Scientist: The target is a dual specificity phosphatase catalytic domain-containing protein from Chitinophaga: MIQVFENLYVGTNTDCQQVTAGFATIHACKEPCHRQAVGYKGNLKASHPSYLMHLHGDRHLYLNMVDMDQELSPQYIHPIMERSMLFIERHIHDKKVLVHCNWGISRSPSIALLYMARKKALGNATYDMARNDFNAIYAAYTPGRGISGYMERYWANLLAI

The starting design is a 63-residue minibinder: QVYKLYSGITDPQELEEFYADYVDSFTEREMKLYQKAKSKGYKKKEVILSKDFQKELKKLRKQ

Co-folded model of the target and the binder:
Amino acid sequence: MIQVFENLYVGTNTDCQQVTAGFATIHACKEPCHRQAVGYKGNLKASHPSYLMHLHGDRHLYLNMVDMDQELSPQYIHPIMERSMLFIERHIHDKKVLVHCNWGISRSPSIALLYMARKKALGNATYDMARNDFNAIYAAYTPGRGISGYMERYWANLLAI
Amino acid sequence: QVYKLYSGITDPQELEEFYADYVDSFTEREMKLYQKAKSKGYKKKEVILSKDFQKELKKLRKQ
């Protein structure tokens, strides 16, 4: 895992398996984490209470996030990003926070980037400015078209959530 | 077989989710193979449905 901000880390599925009791973790991936935590196969129905996310205890937030090439619907992804910001802020002052996805290149770094931009740790006039500053800290950031298109289009809204 | 896994999916959104989930299930070695093909500017779908990629993936899975 790579530290990107005070008590904030970005990582992969390998890092998720290595975290200790001193961590609070966002699992920013449907496969395998959200699916296993909620207990379903295939795709979850939109009517399910954990459809977007599942909070397990205080320290585990499981997100139904898929790294699609199609731009993500704000009705789907806005609540996920908003809850992720609240979860990080809830824990960051007395715990280490890991945000991970499968490969640590798209979903989880995008969440960390947004938190840092909202804290003014990155230039935040545009997504591109924040992304350029973030790449200097996290060189592996290679967002999928779905999440990067969404973040660019709704950047002002994302800073205000 | 990849086409057997998606043959019942008609919704374009579900197909995009299938392709993303397929990549998420790769091993590190399979992911390296995928990223090499992906670096040529192809979409996930185009790489996954490529016969050349599937042939190389099958070789990795035999080991």
């Amino acid at each position: 895992m790579i530290q990107v901000f005070e008590n904030l880390y970005v990582g992969t599925n390998t890092d998720c398996q290595q975290v200790t009791a001193g961590f609070a973790t966002i699992h920013a991936c449907k496969e395998p984490c959200h699916r296993q935590a909620v207990g379903y196969k295939g795709n979850l129905k939109a009517s399910h209470p954990s459809y977007l996310m599942h909070l397990h205890g205080d320290r585990h937030l499981y997100l139904n996030m898929v790294d699609m090439d199609q731009e993500l619907s704000p009705q789907y992804i806005h609540p996920i990003m908003e809850r992720s910001m609240l979860f990080i802020e809830r824990h960051i002052h007395d715990k280490k926070v890991l945000v991970h996805c499968n490969w640590g290149i798209s979903r989880s770094p995008s969440i960390a980037l947004l938190y840092m931009a909202r804290k003014k740790a990155l230039g935040n006039a545009t997504y591109d400015m924040a992304r350029n500053d973030f790449n200097a800290i996290y060189a592996a950031y290679t967002p999928g078209r779905g999440i990067s298109g969404y973040m660019e289009r709704y950047w002002a809204n994302l800073l205000a959530i | 077989q990849v086409y057997k896994l998606y043959s019942g999916i008609t919704d374009p959104q579900e197909l995009e989710e299938f392709y993303a989930d397929y990549v998420d299930s790769f091993t590190e070695r399979e992911m390296k193979l995928y990223q090499k093909a992906k670096s040529k500017g192809y979409k996930k779908k185009e790489v996954i449905l490529s016969k050349d990629f599937q042939k190389e993936l099958k070789k990795l899975r035999k080991q």

How does it sit?

Colleague: Every structure and binding outcome here is a prediction, with no measurement behind it. In binder helix 1, Q13 and E16 rest against target M68, and E17 against V66. Binder D21 and D24 form salt bridges with K30 and R107. Helix 2 meets target W103, while K44 in helix 3 reaches target D67 and D69.

Scientist: Binder D21 pairs with K30, while E14 and Q35 graze target N43 and I105. In the model, does E14→S + D21→Y + Q35→V tighten or loosen the complex?

Colleague: It loosens it, leaving no reliable pose. Losing the salt bridge may contribute, but no change is isolated.

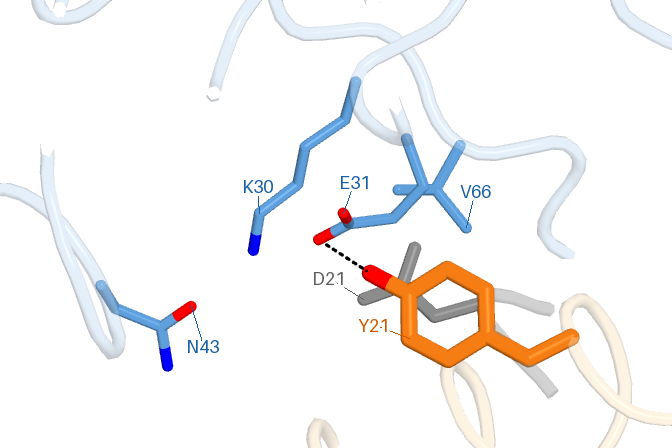
D21→Y near target K30, E31 and V66, with the old side chain gray, the new orange and target residues blue. Only one of the repeated predictions is pictured each time, with dashes for its possible hydrogen bonds; the description keeps to bonds found in a majority of the models.

Scientist: S25 in helix 1 has no steady contact. Does S25→K leave predicted binding better or worse?

Colleague: Better, so this becomes the parent sequence, the base for further changes. K25 lies against target E31, where a positive charge probably suits the acidic neighbour.

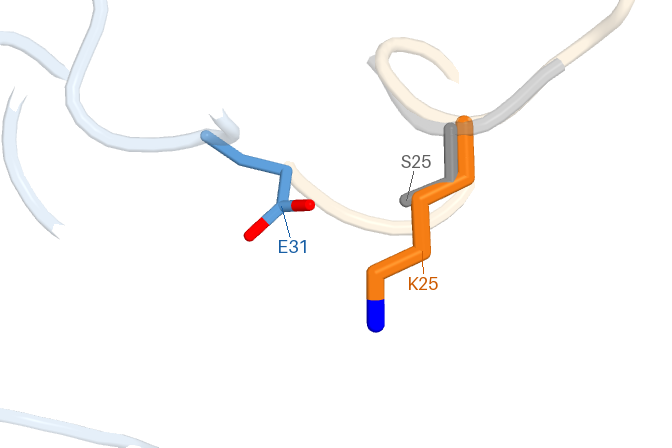
S25→K beside target E31.

Scientist: Binder A20 touches D67, loop residue K43 touches R145, and K44 bonds to D67 and the D69 backbone. Say what A20→V + K43→I + K44→Q does.

Colleague: It greatly loosens the modelled interaction, and the placement becomes uncertain. Valine may crowd the target loop, and glutamine cannot keep the D67 salt bridge.

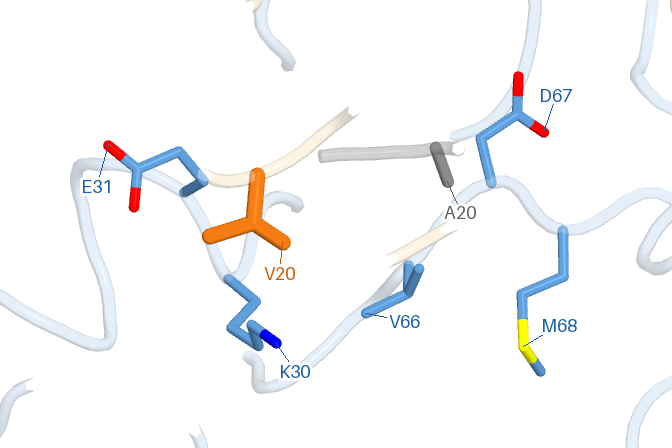
A20→V laid onto the parent pose, near target V66, D67 and M68.

Scientist: M31 in helix 2 rests on target W103. What would you anticipate from M31→R?

Colleague: A predicted decline. R31 still meets W103, and binder D21 gains a bridge to target R35, but V23's hydrogen bond to W103 and K44's bridge to D67 disappear. This patch probably prefers a nonpolar partner.

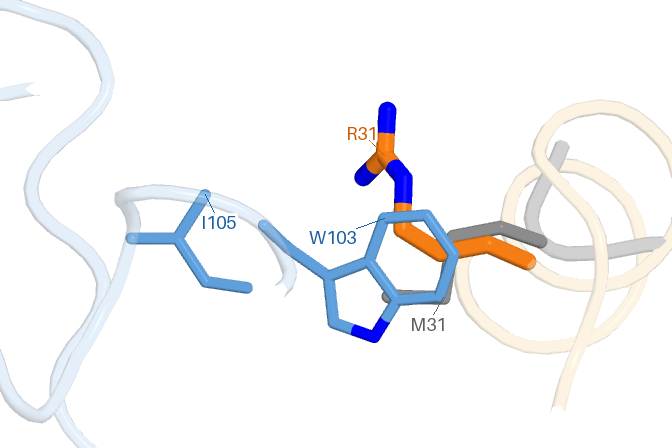
M31→R beside target W103 and I105.

Scientist: How would D21→E, at the salt bridge with target K30, change the interaction?

Colleague: It is predicted to strengthen it, and is kept. E21 bridges to both K30 and R35 on the target, plausibly thanks to its longer reach, despite the like charge of target E31 nearby.

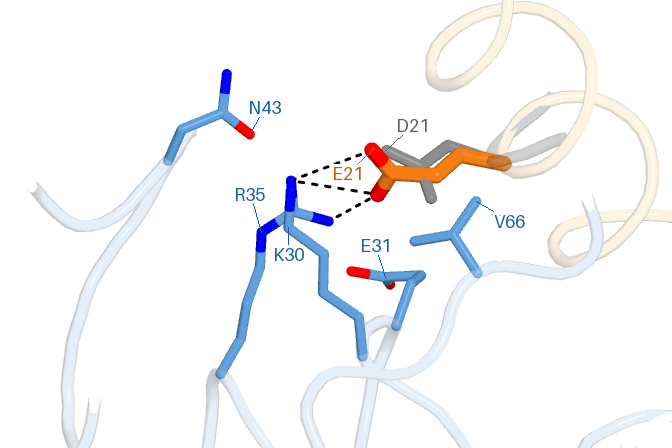
D21→E near target K30, E31 and R35.

Scientist: Binder A20 touches D67 and M68, D24 meets N102 and R107, and loop residue T27 brushes W103. Any penalty from A20→M + D24→L + T27→W?

Colleague: Yes, a large computed penalty, with no dependable pose. Leucine cannot form the R107 salt bridge, though added bulk elsewhere could also matter.

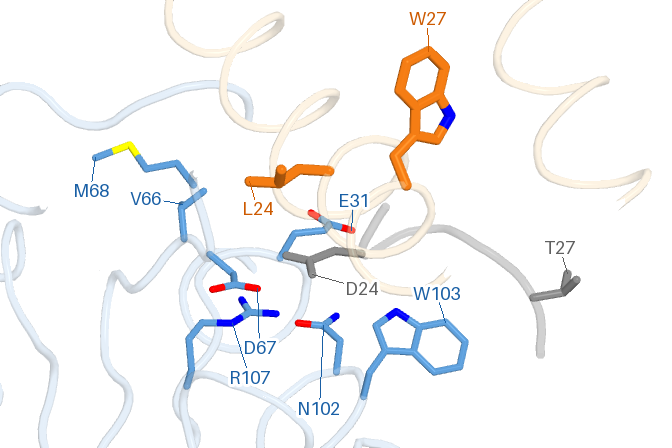
D24→L + T27→W laid onto the parent pose, near target N102, W103 and R107.

Scientist: Binder Q13 touches M68, M31 touches W103, and K44 holds D67 and D69. Does Q13→I + M31→F + K44→I tighten or loosen the modelled complex?

Colleague: It tightens it, and all three carry forward. F31 spans target W103 and I105. I44 gives up the D67 bridge, meets M68 and keeps the backbone bond to D69. I13 only skims the target, while binder E16 gains hydrogen bonds to the D69 and Q70 backbone. Better nonpolar packing may explain this, though no single change can claim it.

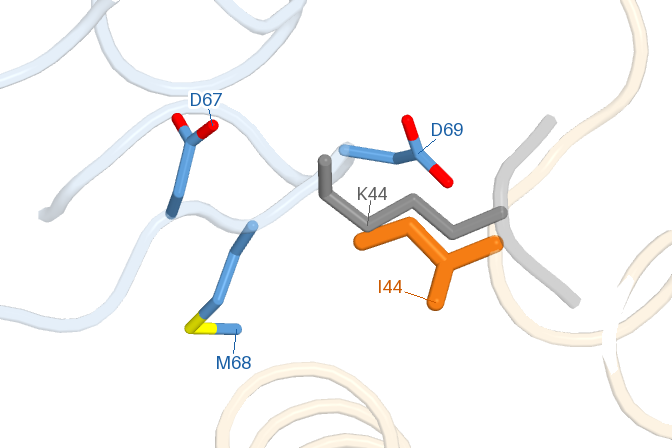
K44→I beside target D67, M68 and D69.

Scientist: Binder I13 skims M68 and Q70, E16 has those backbone bonds, and D24 pairs with R107. Is predicted binding better or worse with I13→M + E16→F + D24→Q?

Colleague: Far worse, without a trustworthy placement. Phenylalanine's ring cannot make those hydrogen bonds and glutamine lacks the charge, so two polar anchors probably go together.

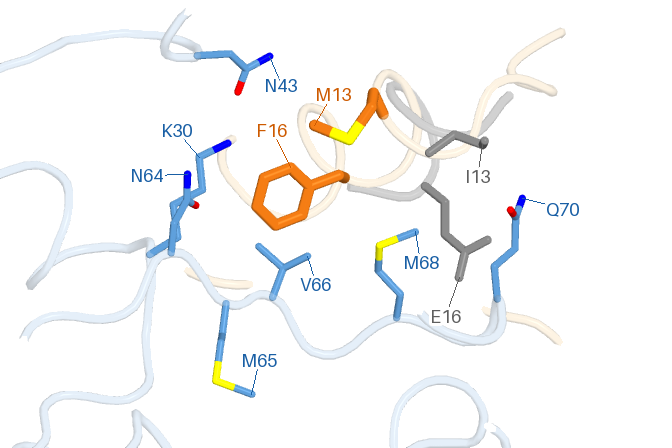
I13→M + E16→F laid onto the parent pose, near target V66, M68 and Q70.

Scientist: Say what E16→Y + D24→W + T27→Y does, replacing those same acids and the threonine beside target W103.

Colleague: It loosens the predicted interaction sharply, and no clear pose emerges. Large rings seem poor substitutes for the acids facing the target backbone and R107.

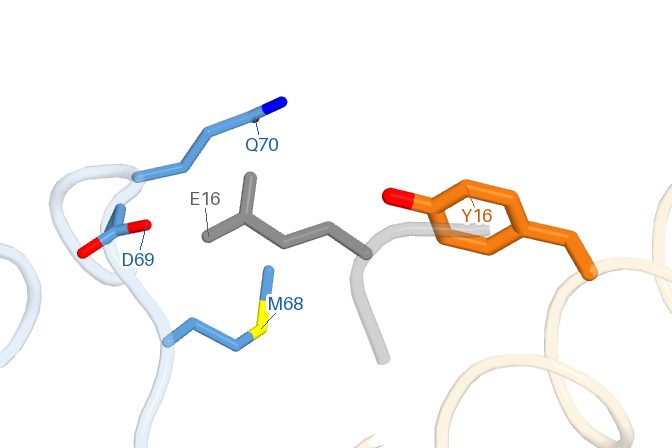
E16→Y laid onto the parent pose, near target M68, D69 and Q70.

Scientist: Binder E16 holds the D69 loop, E21 bridges K30 and R35, and F31 covers W103 and I105. What would you expect from E16→L + E21→L + F31→L?

Colleague: A steep predicted decline, with the docking unresolved. Leucine cannot reproduce either acid's polar bonds, which is a likely cause.

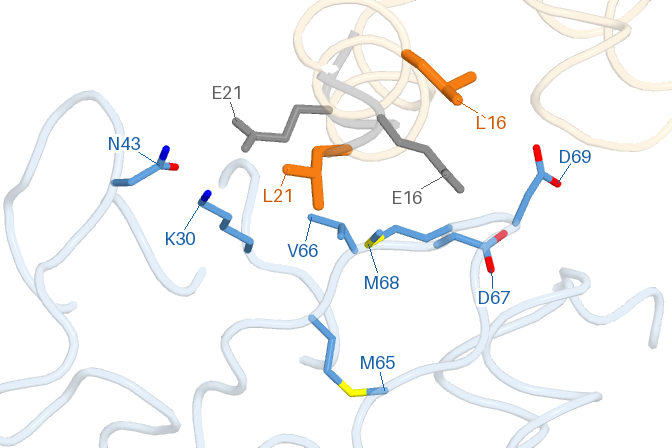
E16→L + E21→L laid onto the parent pose, near target K30, M68 and D69.

Scientist: Binder E17 touches V66, K38 in helix 2 pairs with D69 near R145, and I48 in helix 3 has no steady partner. How would E17→Q + K38→R + I48→F change things?

Colleague: It would strengthen modelled binding, and becomes the parent sequence. Q17 hydrogen-bonds to target N43 and lies against V66 and M68. R38 keeps the D69 bridge without the close approach to positive R145. Either could help; F48 still makes no lasting contact.

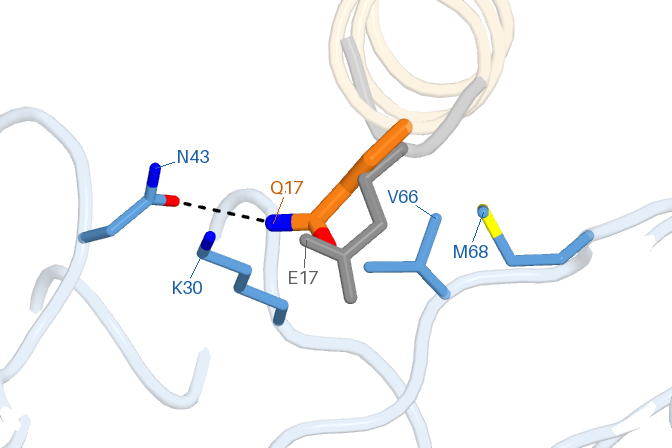
E17→Q near target N43, V66 and M68.

Scientist: E28 in helix 2 grazes target W103. Any binding penalty from E28→P?

Colleague: None predicted, and no bonus either, so E28 stays. Proline sits more fully against W103, but that contact brings no evident gain.

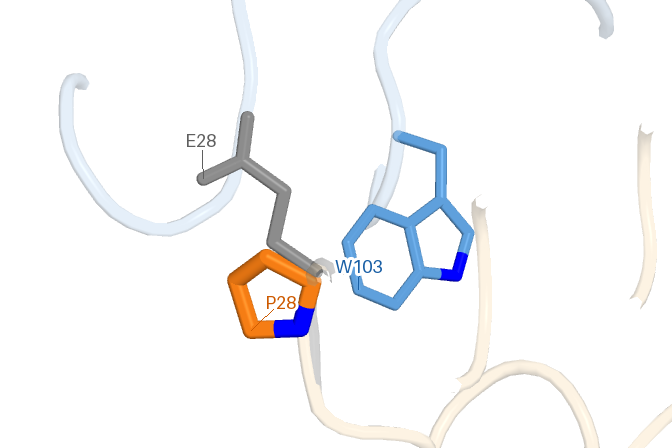
E28→P beside target W103.

Scientist: Binder I44 lies against M68 and D69. In the model, does I44→S tighten or loosen the complex?

Colleague: It loosens it. Serine retains the backbone bond to D69 but loses the packing, suggesting that side-chain bulk matters here.

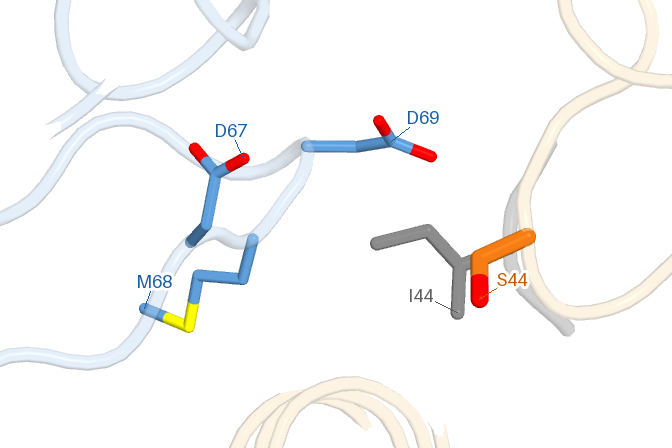
I44→S near target D67, M68 and D69.

Scientist: Binder F31 covers W103 and I105. Is F31→L alone better or worse than the parent sequence?

Colleague: Worse, by prediction. Leucine touches only W103, as methionine and arginine do. The ring probably supplies the breadth to reach I105 too.

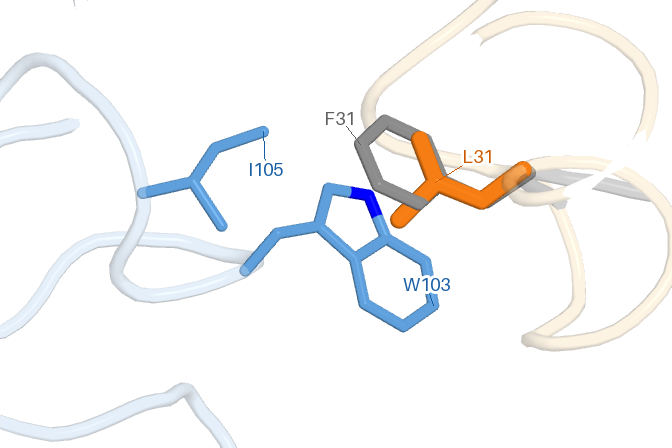
F31→L beside target W103 and I105.

Scientist: In the binder's loops, F26 brushes target W103, and K43 brushes D69 and R145. What does F26→E + F31→I + K43→Y do, also replacing the ring at 31?

Colleague: It greatly loosens the computed interaction, leaving no convincing pose. Removing two rings near W103 and adding a charge may spoil that patch, although Y43 could contribute.

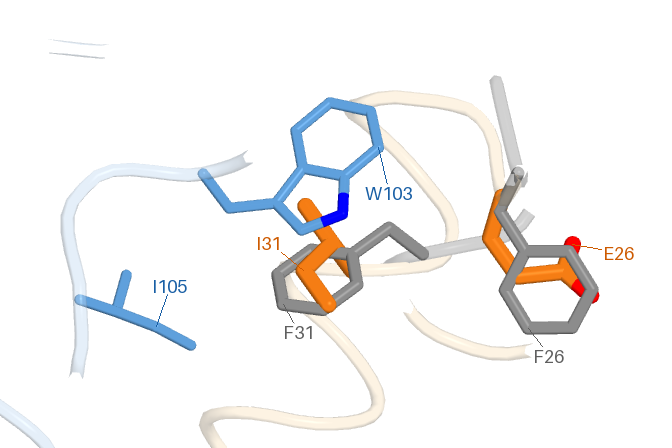
F26→E + F31→I near target W103 and I105.

Scientist: Binder I13 lightly touches M68 and Q70. What would you anticipate from I13→M alone?

Colleague: Essentially no change in predicted binding, so I13 stays. Methionine settles against Q70. This suggests that the loss with I13→M + E16→F + D24→Q comes from replacing one or both acids.

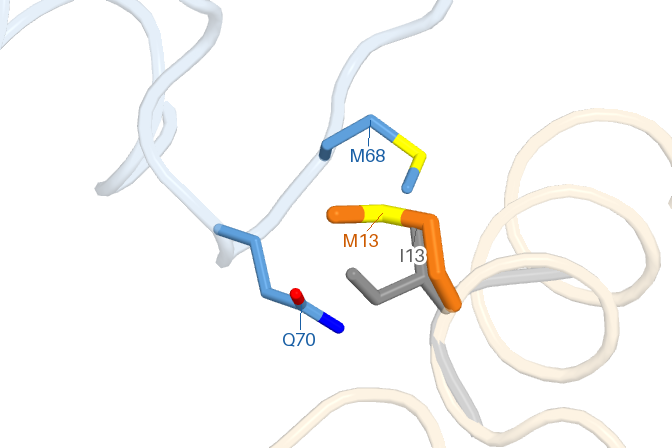
I13→M beside target M68 and Q70.

Scientist: Which design comes out best overall?

Colleague: The one carrying Q13→I + E17→Q + D21→E + S25→K + M31→F + K38→R + K44→I + I48→F. It has a confidently modelled interface and far better predicted binding than the start: QVYKLYSGITDPIELEQFYAEYVDKFTEREFKLYQKARSKGYKIKEVFLSKDFQKELKKLRKQ

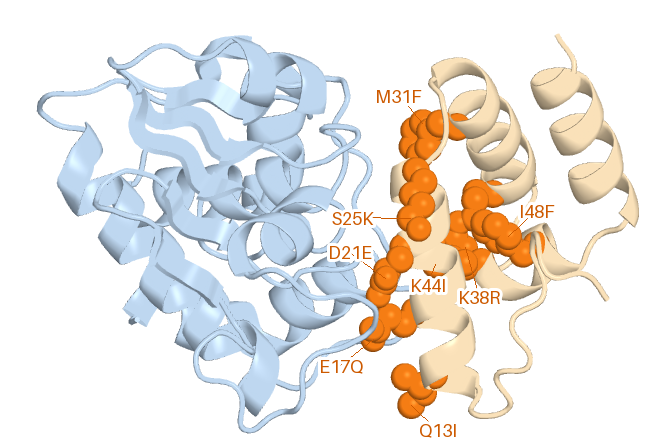
The whole final complex, with the target pale blue, the binder pale orange and side chains that differ from the start as orange spheres.

Scientist: What does this target want from a binder?

Colleague: The predictions favor a polar face on helix 1: glutamate at 16 for the target's D69 and Q70 backbone, glutamate at 21 to reach K30 and R35, aspartate at 24 for R107 and N102, and lysine at 25 beside target E31. They also favor phenylalanine at 31 across W103 and I105, and a sizeable nonpolar side chain at 44 against M68 and D69. Binder Q17 and R38 supply bonds to target N43 and D69.

Single changes support the choices at 21, 25, 31 and 44; the rest rely on contacts and combined changes. The predictions disfavor arginine or leucine at 31, serine at 44, and combinations that trade the acids at 16, 21 or 24 for hydrophobic or aromatic side chains.